Engineer: The binder covers a patch of loops and adjoining strands on a Tubby C 2 family protein from Eubacteriales.

The target sequence is: MKLMFKQRLFSWLDSYDIYDENGNTVYTVRGKLAWGHKLEVYDRFDNYMATLNERIITFLPCFDIQINGQTMGTIRKEFTFFKPSFSVDCNGWRVEGSFLEWDYSILSSTGRTVAIIEKQLLRLADTYIIDVMEGQDSLLALMVVLAIDAAKCNN

The starting minibinder, 69 residues long, is: EEFNPADDEPPSLEELARLPPREFRRFMRRFMRIRALGRRVQAGDRAAIRRFPRLIREYNAEARAAIAQ

How do they meet?

Analyst: The structures and binding outcomes are all computed, and none has been measured. Binder helices 2 and 3 and the N-terminal loop surround the target's W35. The binder also reaches target loop residues W12, L33, A34, I56 and I57, and strand residues K38 and E54.

Engineer: Does the G38Y, I56W mutant improve binding?

Analyst: No, it is predicted to be a large regression. Originally, G38 in helix 2 grazes target I56, while the binder's own I56, in helix 3, rests against target W35. The mutant cannot be placed reliably, so its contacts are unknown. The bulky rings may crowd the interface.

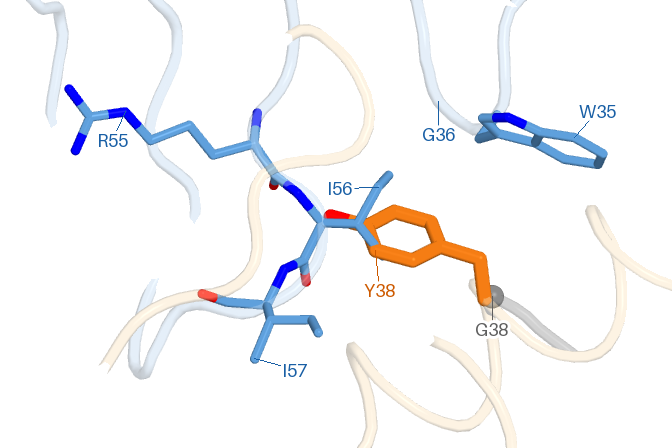
G38Y is laid onto the earlier pose, with the old side chain gray, the new one orange, and target W35, G36, R55, I56 and I57 blue. These views use one predicted model apiece and draw its polar contacts as dashes; some don't hold up in repeat predictions, and the text doesn't count them.

Engineer: Do R35M and I56Q make a better binder?

Analyst: No, a far worse one in the prediction, with no dependable placement. R35 in helix 2 lies against target W12 and W35 and hydrogen-bonds to the backbone of target A34 and G36. Methionine cannot donate those bonds, and glutamine makes a greasy neighbor of target W35 polar. Either could be responsible.

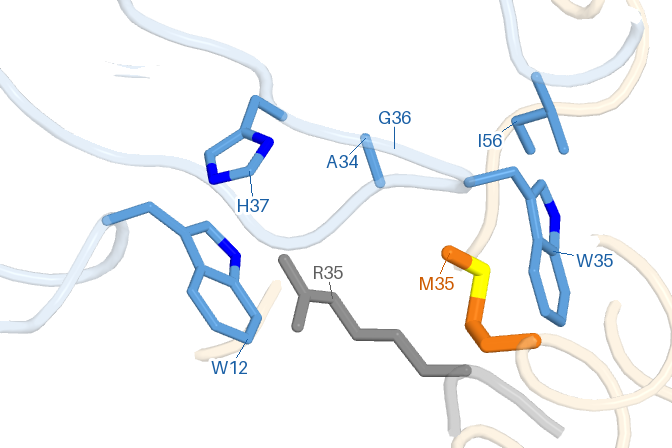
R35M is shown with target W12, A34, W35 and G36.

Engineer: Does the P10A, S12T mutant bind more tightly than the running best?

Analyst: No, predicted binding is weaker. In the binder's loop, P10 contacts target A34 and W35, whereas alanine keeps only W35. Position 12 skims target L33 either way. Binder L13 gains contact with that leucine, but binder D8 loses its backbone hydrogen bond to target W35. Proline's rigidity may help hold the loop in place.

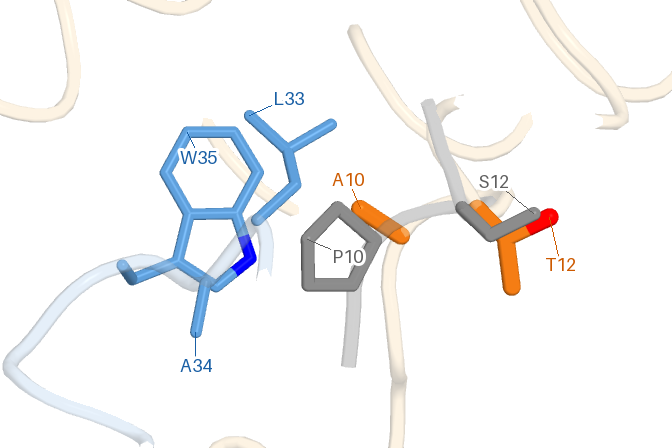
P10A and S12T are shown with target L33, A34 and W35.

Engineer: Are R39L and N60D a gain-of-affinity pair?

Analyst: No, they reduce predicted affinity. Neither residue at position 39 in helix 2 makes a steady target contact here. In helix 3, D60 turns a glancing contact with target W35 into a hydrogen bond. The contacts don't explain the decline.

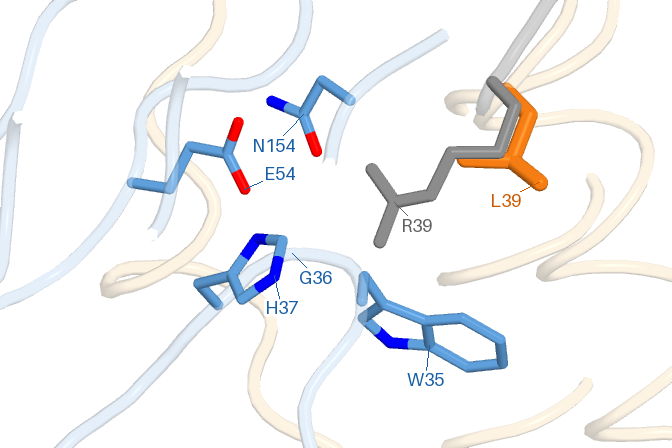
R39L is shown with target W35, H37, E54 and N154.

Engineer: Do D8E and P53N represent an improvement?

Analyst: Yes, a predicted improvement, and this becomes the running best. Loop position 8 keeps its backbone hydrogen bond to target W35, while position 53 in helix 3 gives up a faint contact with target I57. Binder A43 and I49 now meet target F59 and I57 respectively, and binder Q42 releases target E54 and I56. Removing a helical proline may let the helices settle differently, though neither substitution is tested alone.

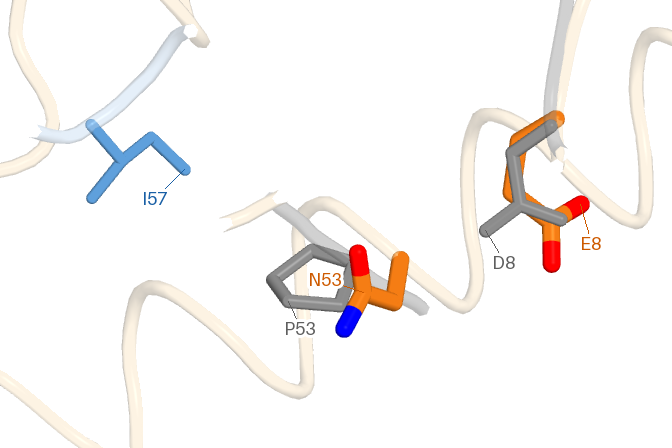
D8E and P53N are shown with target I57.

Engineer: Is the binder better with A43F and Y59E?

Analyst: No, it is modelled as far worse. Position 43 in helix 2 still contacts target T58 and F59, and position 59 in helix 3 still contacts target W35. Putting a carboxylate where an aromatic ring meets that tryptophan is plausibly costly, although F43 may contribute.

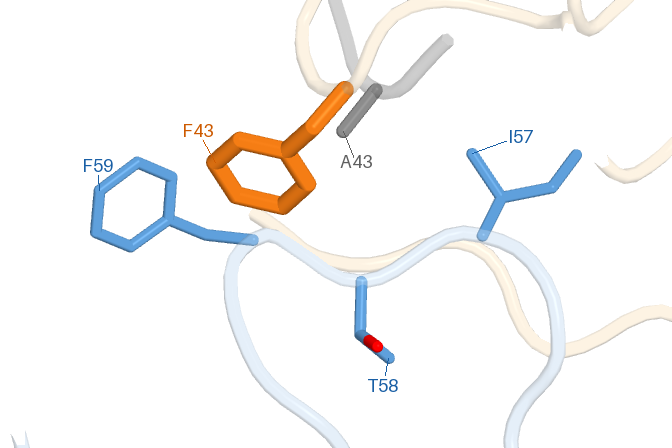
A43F is shown with target I57, T58 and F59.

Engineer: Does the F3Y, A43P mutant bind more tightly?

Analyst: No, predicted binding is essentially unchanged, so neither is kept. The binder's loop residue 3 shifts from target I56 and I57 to R55 and I56. P43 adds target I57 to alanine's contacts with T58 and F59. This region seems to accept some rearrangement.

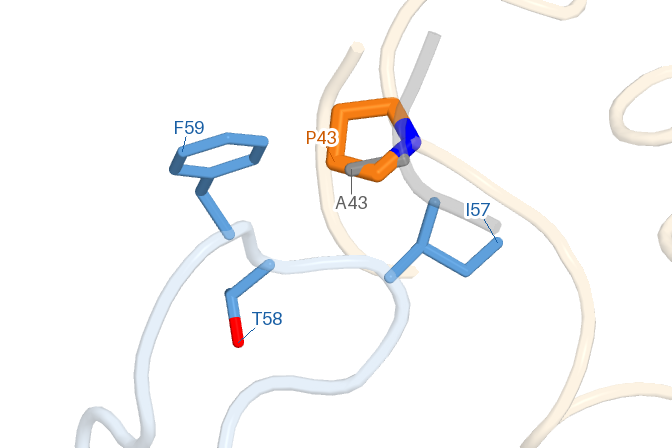
A43P is shown with target I57, T58 and F59.

Engineer: Do F31H and I56A raise affinity?

Analyst: No, computed affinity falls. F31 in helix 2 covers target L33, A34 and W35. Histidine contacts target W12, L33 and W35 and hydrogen-bonds to the A34 backbone, while binder A56 still reaches W35. The new bond may not repay the hydrophobic surface lost across both positions.

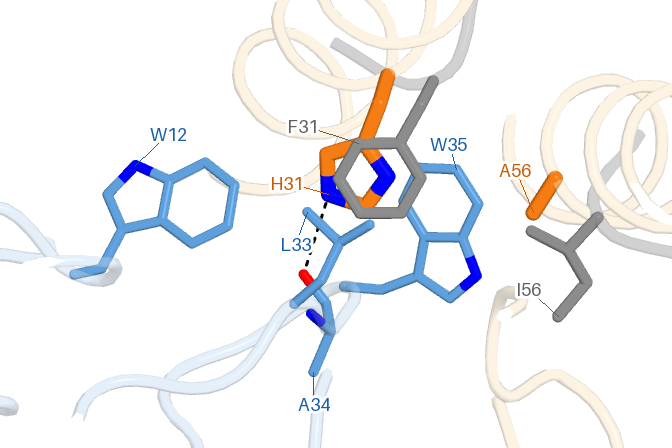
F31H and I56A are shown with target W12, L33, A34 and W35.

Engineer: Is the V41I, A43W mutant an improvement?

Analyst: No, predicted binding is neither better nor worse, and the running best stands. In helix 2, position 41 stays against target I57, and position 43 against target T58 and F59. The extra bulk finds no new partners.

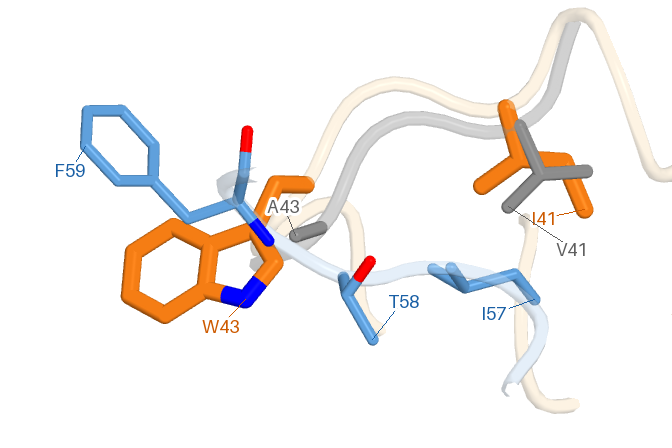
A43W and V41I are shown with target I57, T58 and F59.

Engineer: Do A48G and I56R make this a better binder?

Analyst: Yes, they are predicted to, and both join the running best. Position 48 in helix 3 has no steady target contact either way. R56 keeps isoleucine's contact with target W35 and also reaches target I56, probably because arginine is longer and offers a hydrocarbon stem. Binder R35 gains a hydrogen bond to the target's N155 backbone, and binder Q42 bonds to target T58, while binder A43 and I49 lose their hold on target F59 and I57. The credit belongs to the pair.

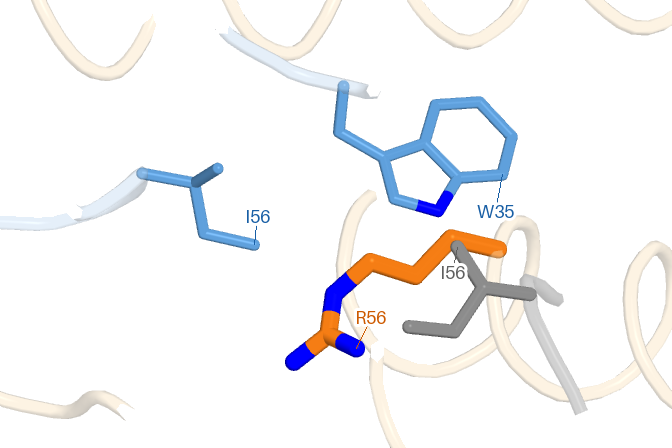
Binder I56R is shown with target W35 and I56.

Engineer: Does the R56A, Y59L mutant bind more tightly than the running best?

Analyst: No, binding is expected to be weaker. Alanine retains target W35 but loses target I56, and leucine only brushes W35, where tyrosine sits firmly. The salt bridge from binder E14 to target K32 also disappears. Shortening these helix 3 side chains probably leaves the tryptophan less enclosed.

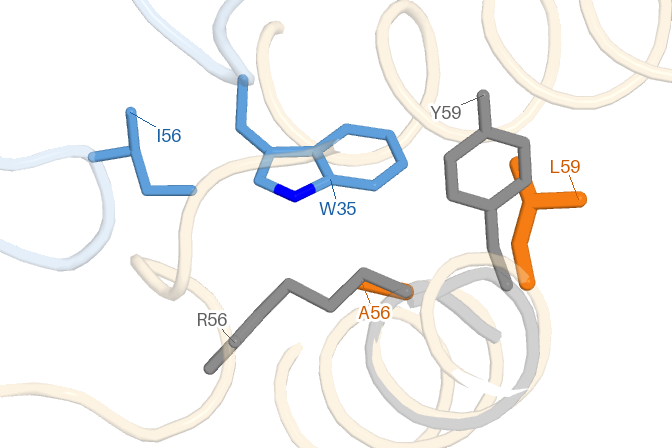
R56A and Y59L are shown with target W35 and I56.

Engineer: Are E2S and F31M gain-of-affinity substitutions?

Analyst: No, together they sharply reduce predicted affinity. Loop position 2 goes from no steady contact to grazing target I57. M31 keeps phenylalanine's partners, target L33, A34 and W35. However, binder R35 loses its bond to target N155, and binder R39 loses the contacts with target E54 and N155 that it makes in the running best. A flexible chain may support this arrangement less well than a flat ring.

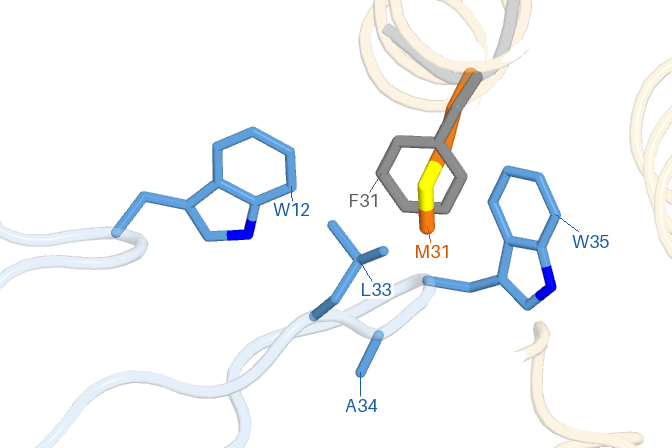
F31M is shown with target W12, L33, A34 and W35.

Engineer: Does the E8D, R51E mutant improve binding?

Analyst: No, it is computed to be neither better nor worse, and is not kept. Either acid at position 8 only skims target W35, and position 51 in helix 3 stays off the interface. Binder E2 gains a salt bridge to target R55 while binder R56 loses target I56, changes that may offset each other.

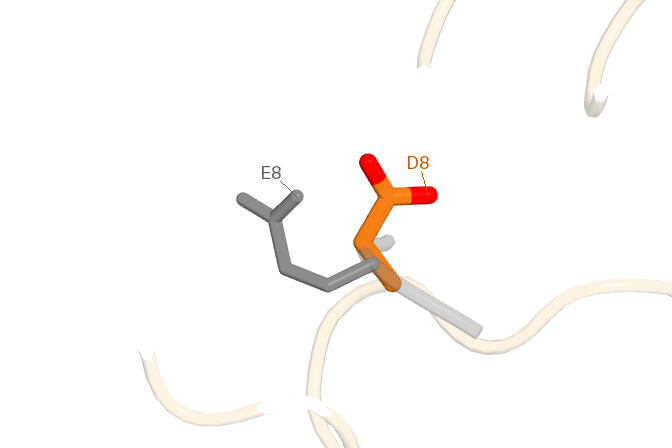
E8D is shown, with no target residue close enough to draw.

Engineer: Do E2K and I34V make a better binder?

Analyst: No, it is no different in the prediction, so the running best stays. Position 2 lacks a steady target partner with either charge. In helix 2, the smaller valine preserves isoleucine's contact with target W35.

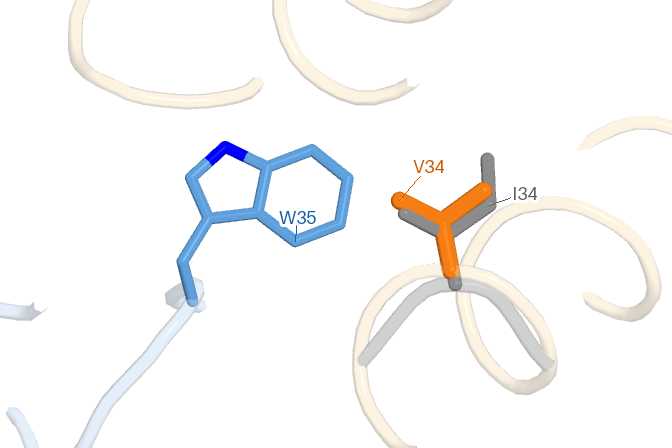
I34V is shown with target W35.

Engineer: Is binding tighter with E8I and E9W?

Analyst: No, it is predicted to be much weaker. Position 8 remains marginal beside target W35. Its loop neighbor E9 forms a salt bridge with target K38 and a hydrogen bond with target N53, whereas tryptophan merely brushes W35 and K38. Binder E14, M32 and R35 also lose contacts, suggesting that E9 helps anchor the wider interface.

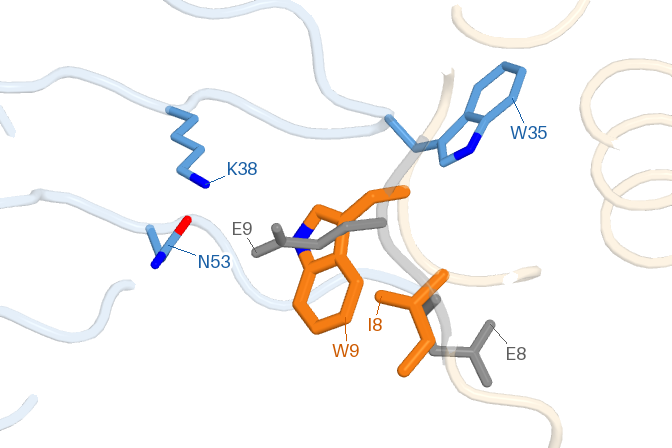
E9W and E8I are shown with target W35, K38 and N53.

Engineer: Do L13I and R39T bring a gain in affinity?

Analyst: No, modelled affinity drops steeply. Position 13 in helix 1 grazes target L33 either way. Threonine loses R39's salt bridge to target E54 and its contact with target N155, and binder R35 loses its bond to N155 too. Being short and uncharged, threonine is the likelier cause.

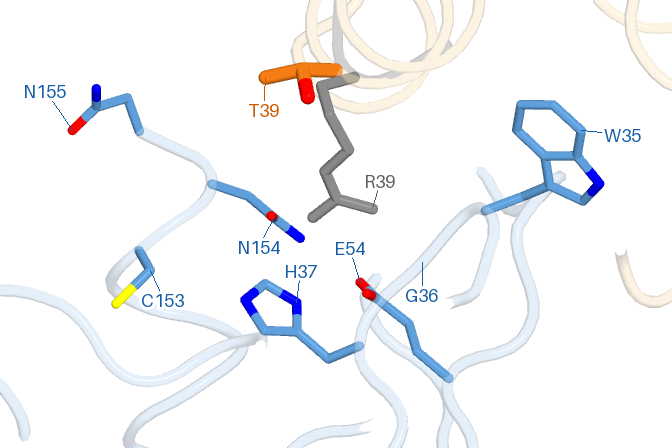
R39T is shown with target W35, E54, N154 and N155.

Engineer: Does the I34T, I49L mutant represent an improvement?

Analyst: No, predicted binding is about the same, and neither substitution is kept. T34 still meets target W35, perhaps because it shares isoleucine's branched shape. L49 in helix 3 firms up a faint contact with target I57, with no net benefit.

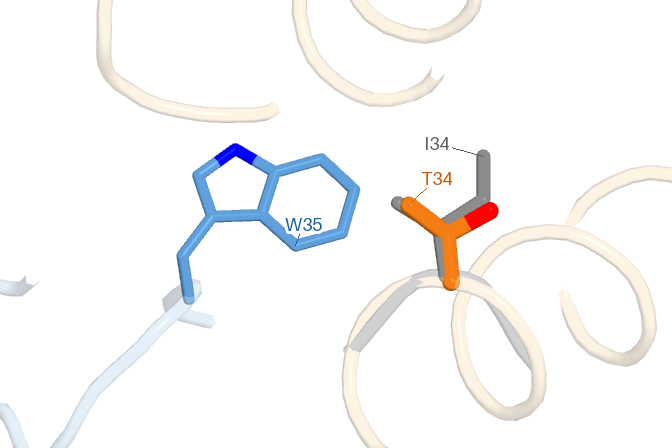
I34T is shown with target W35.

Engineer: Which design is best overall?

Analyst: The one carrying D8E, A48G, P53N and I56R. It is predicted to bind far better than the start, with a confidently modelled interface.

Its sequence is: EEFNPADEEPPSLEELARLPPREFRRFMRRFMRIRALGRRVQAGDRAGIRRFNRLRREYNAEARAAIAQ

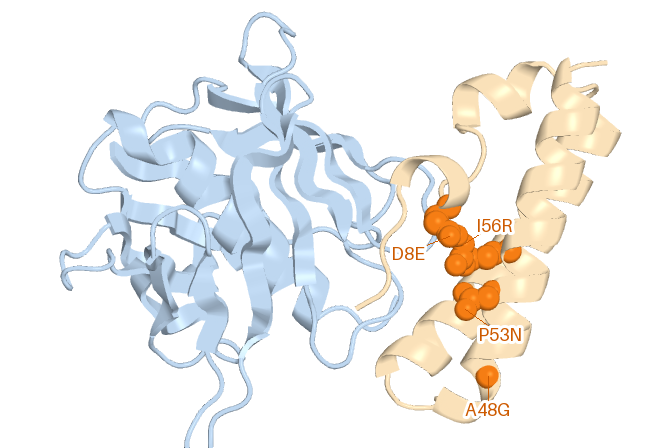
The final complex shows the target in pale blue and the binder in pale orange, with side chains that differ from the start as orange spheres.

Engineer: What does this target want from a binder?

Analyst: The predictions favor enclosing target W35 with binder P10, F31, I34, R35, F52, R56 and Y59. Because the substitutions come in pairs, individual preferences are inferences: proline at 10, large aromatic rings at 31 and 59, arginine at 35 to bond with the target backbone, and a long side chain such as arginine at 56 to span target W35 and I56.

Around that core, they favor complementary polar groups: binder E9 with target K38 and N53, binder E14 with target K32, binder R39 with target E54, and binder Q42 and R46 with target T58.

Binder positions 34, 41, 43 and 49 accept some variation without predicted gain. The predictions argue against stripping the charges at 9 and 39, shrinking or removing the rings at 31 and 59, or putting bulky aromatics at 38 and 56 together.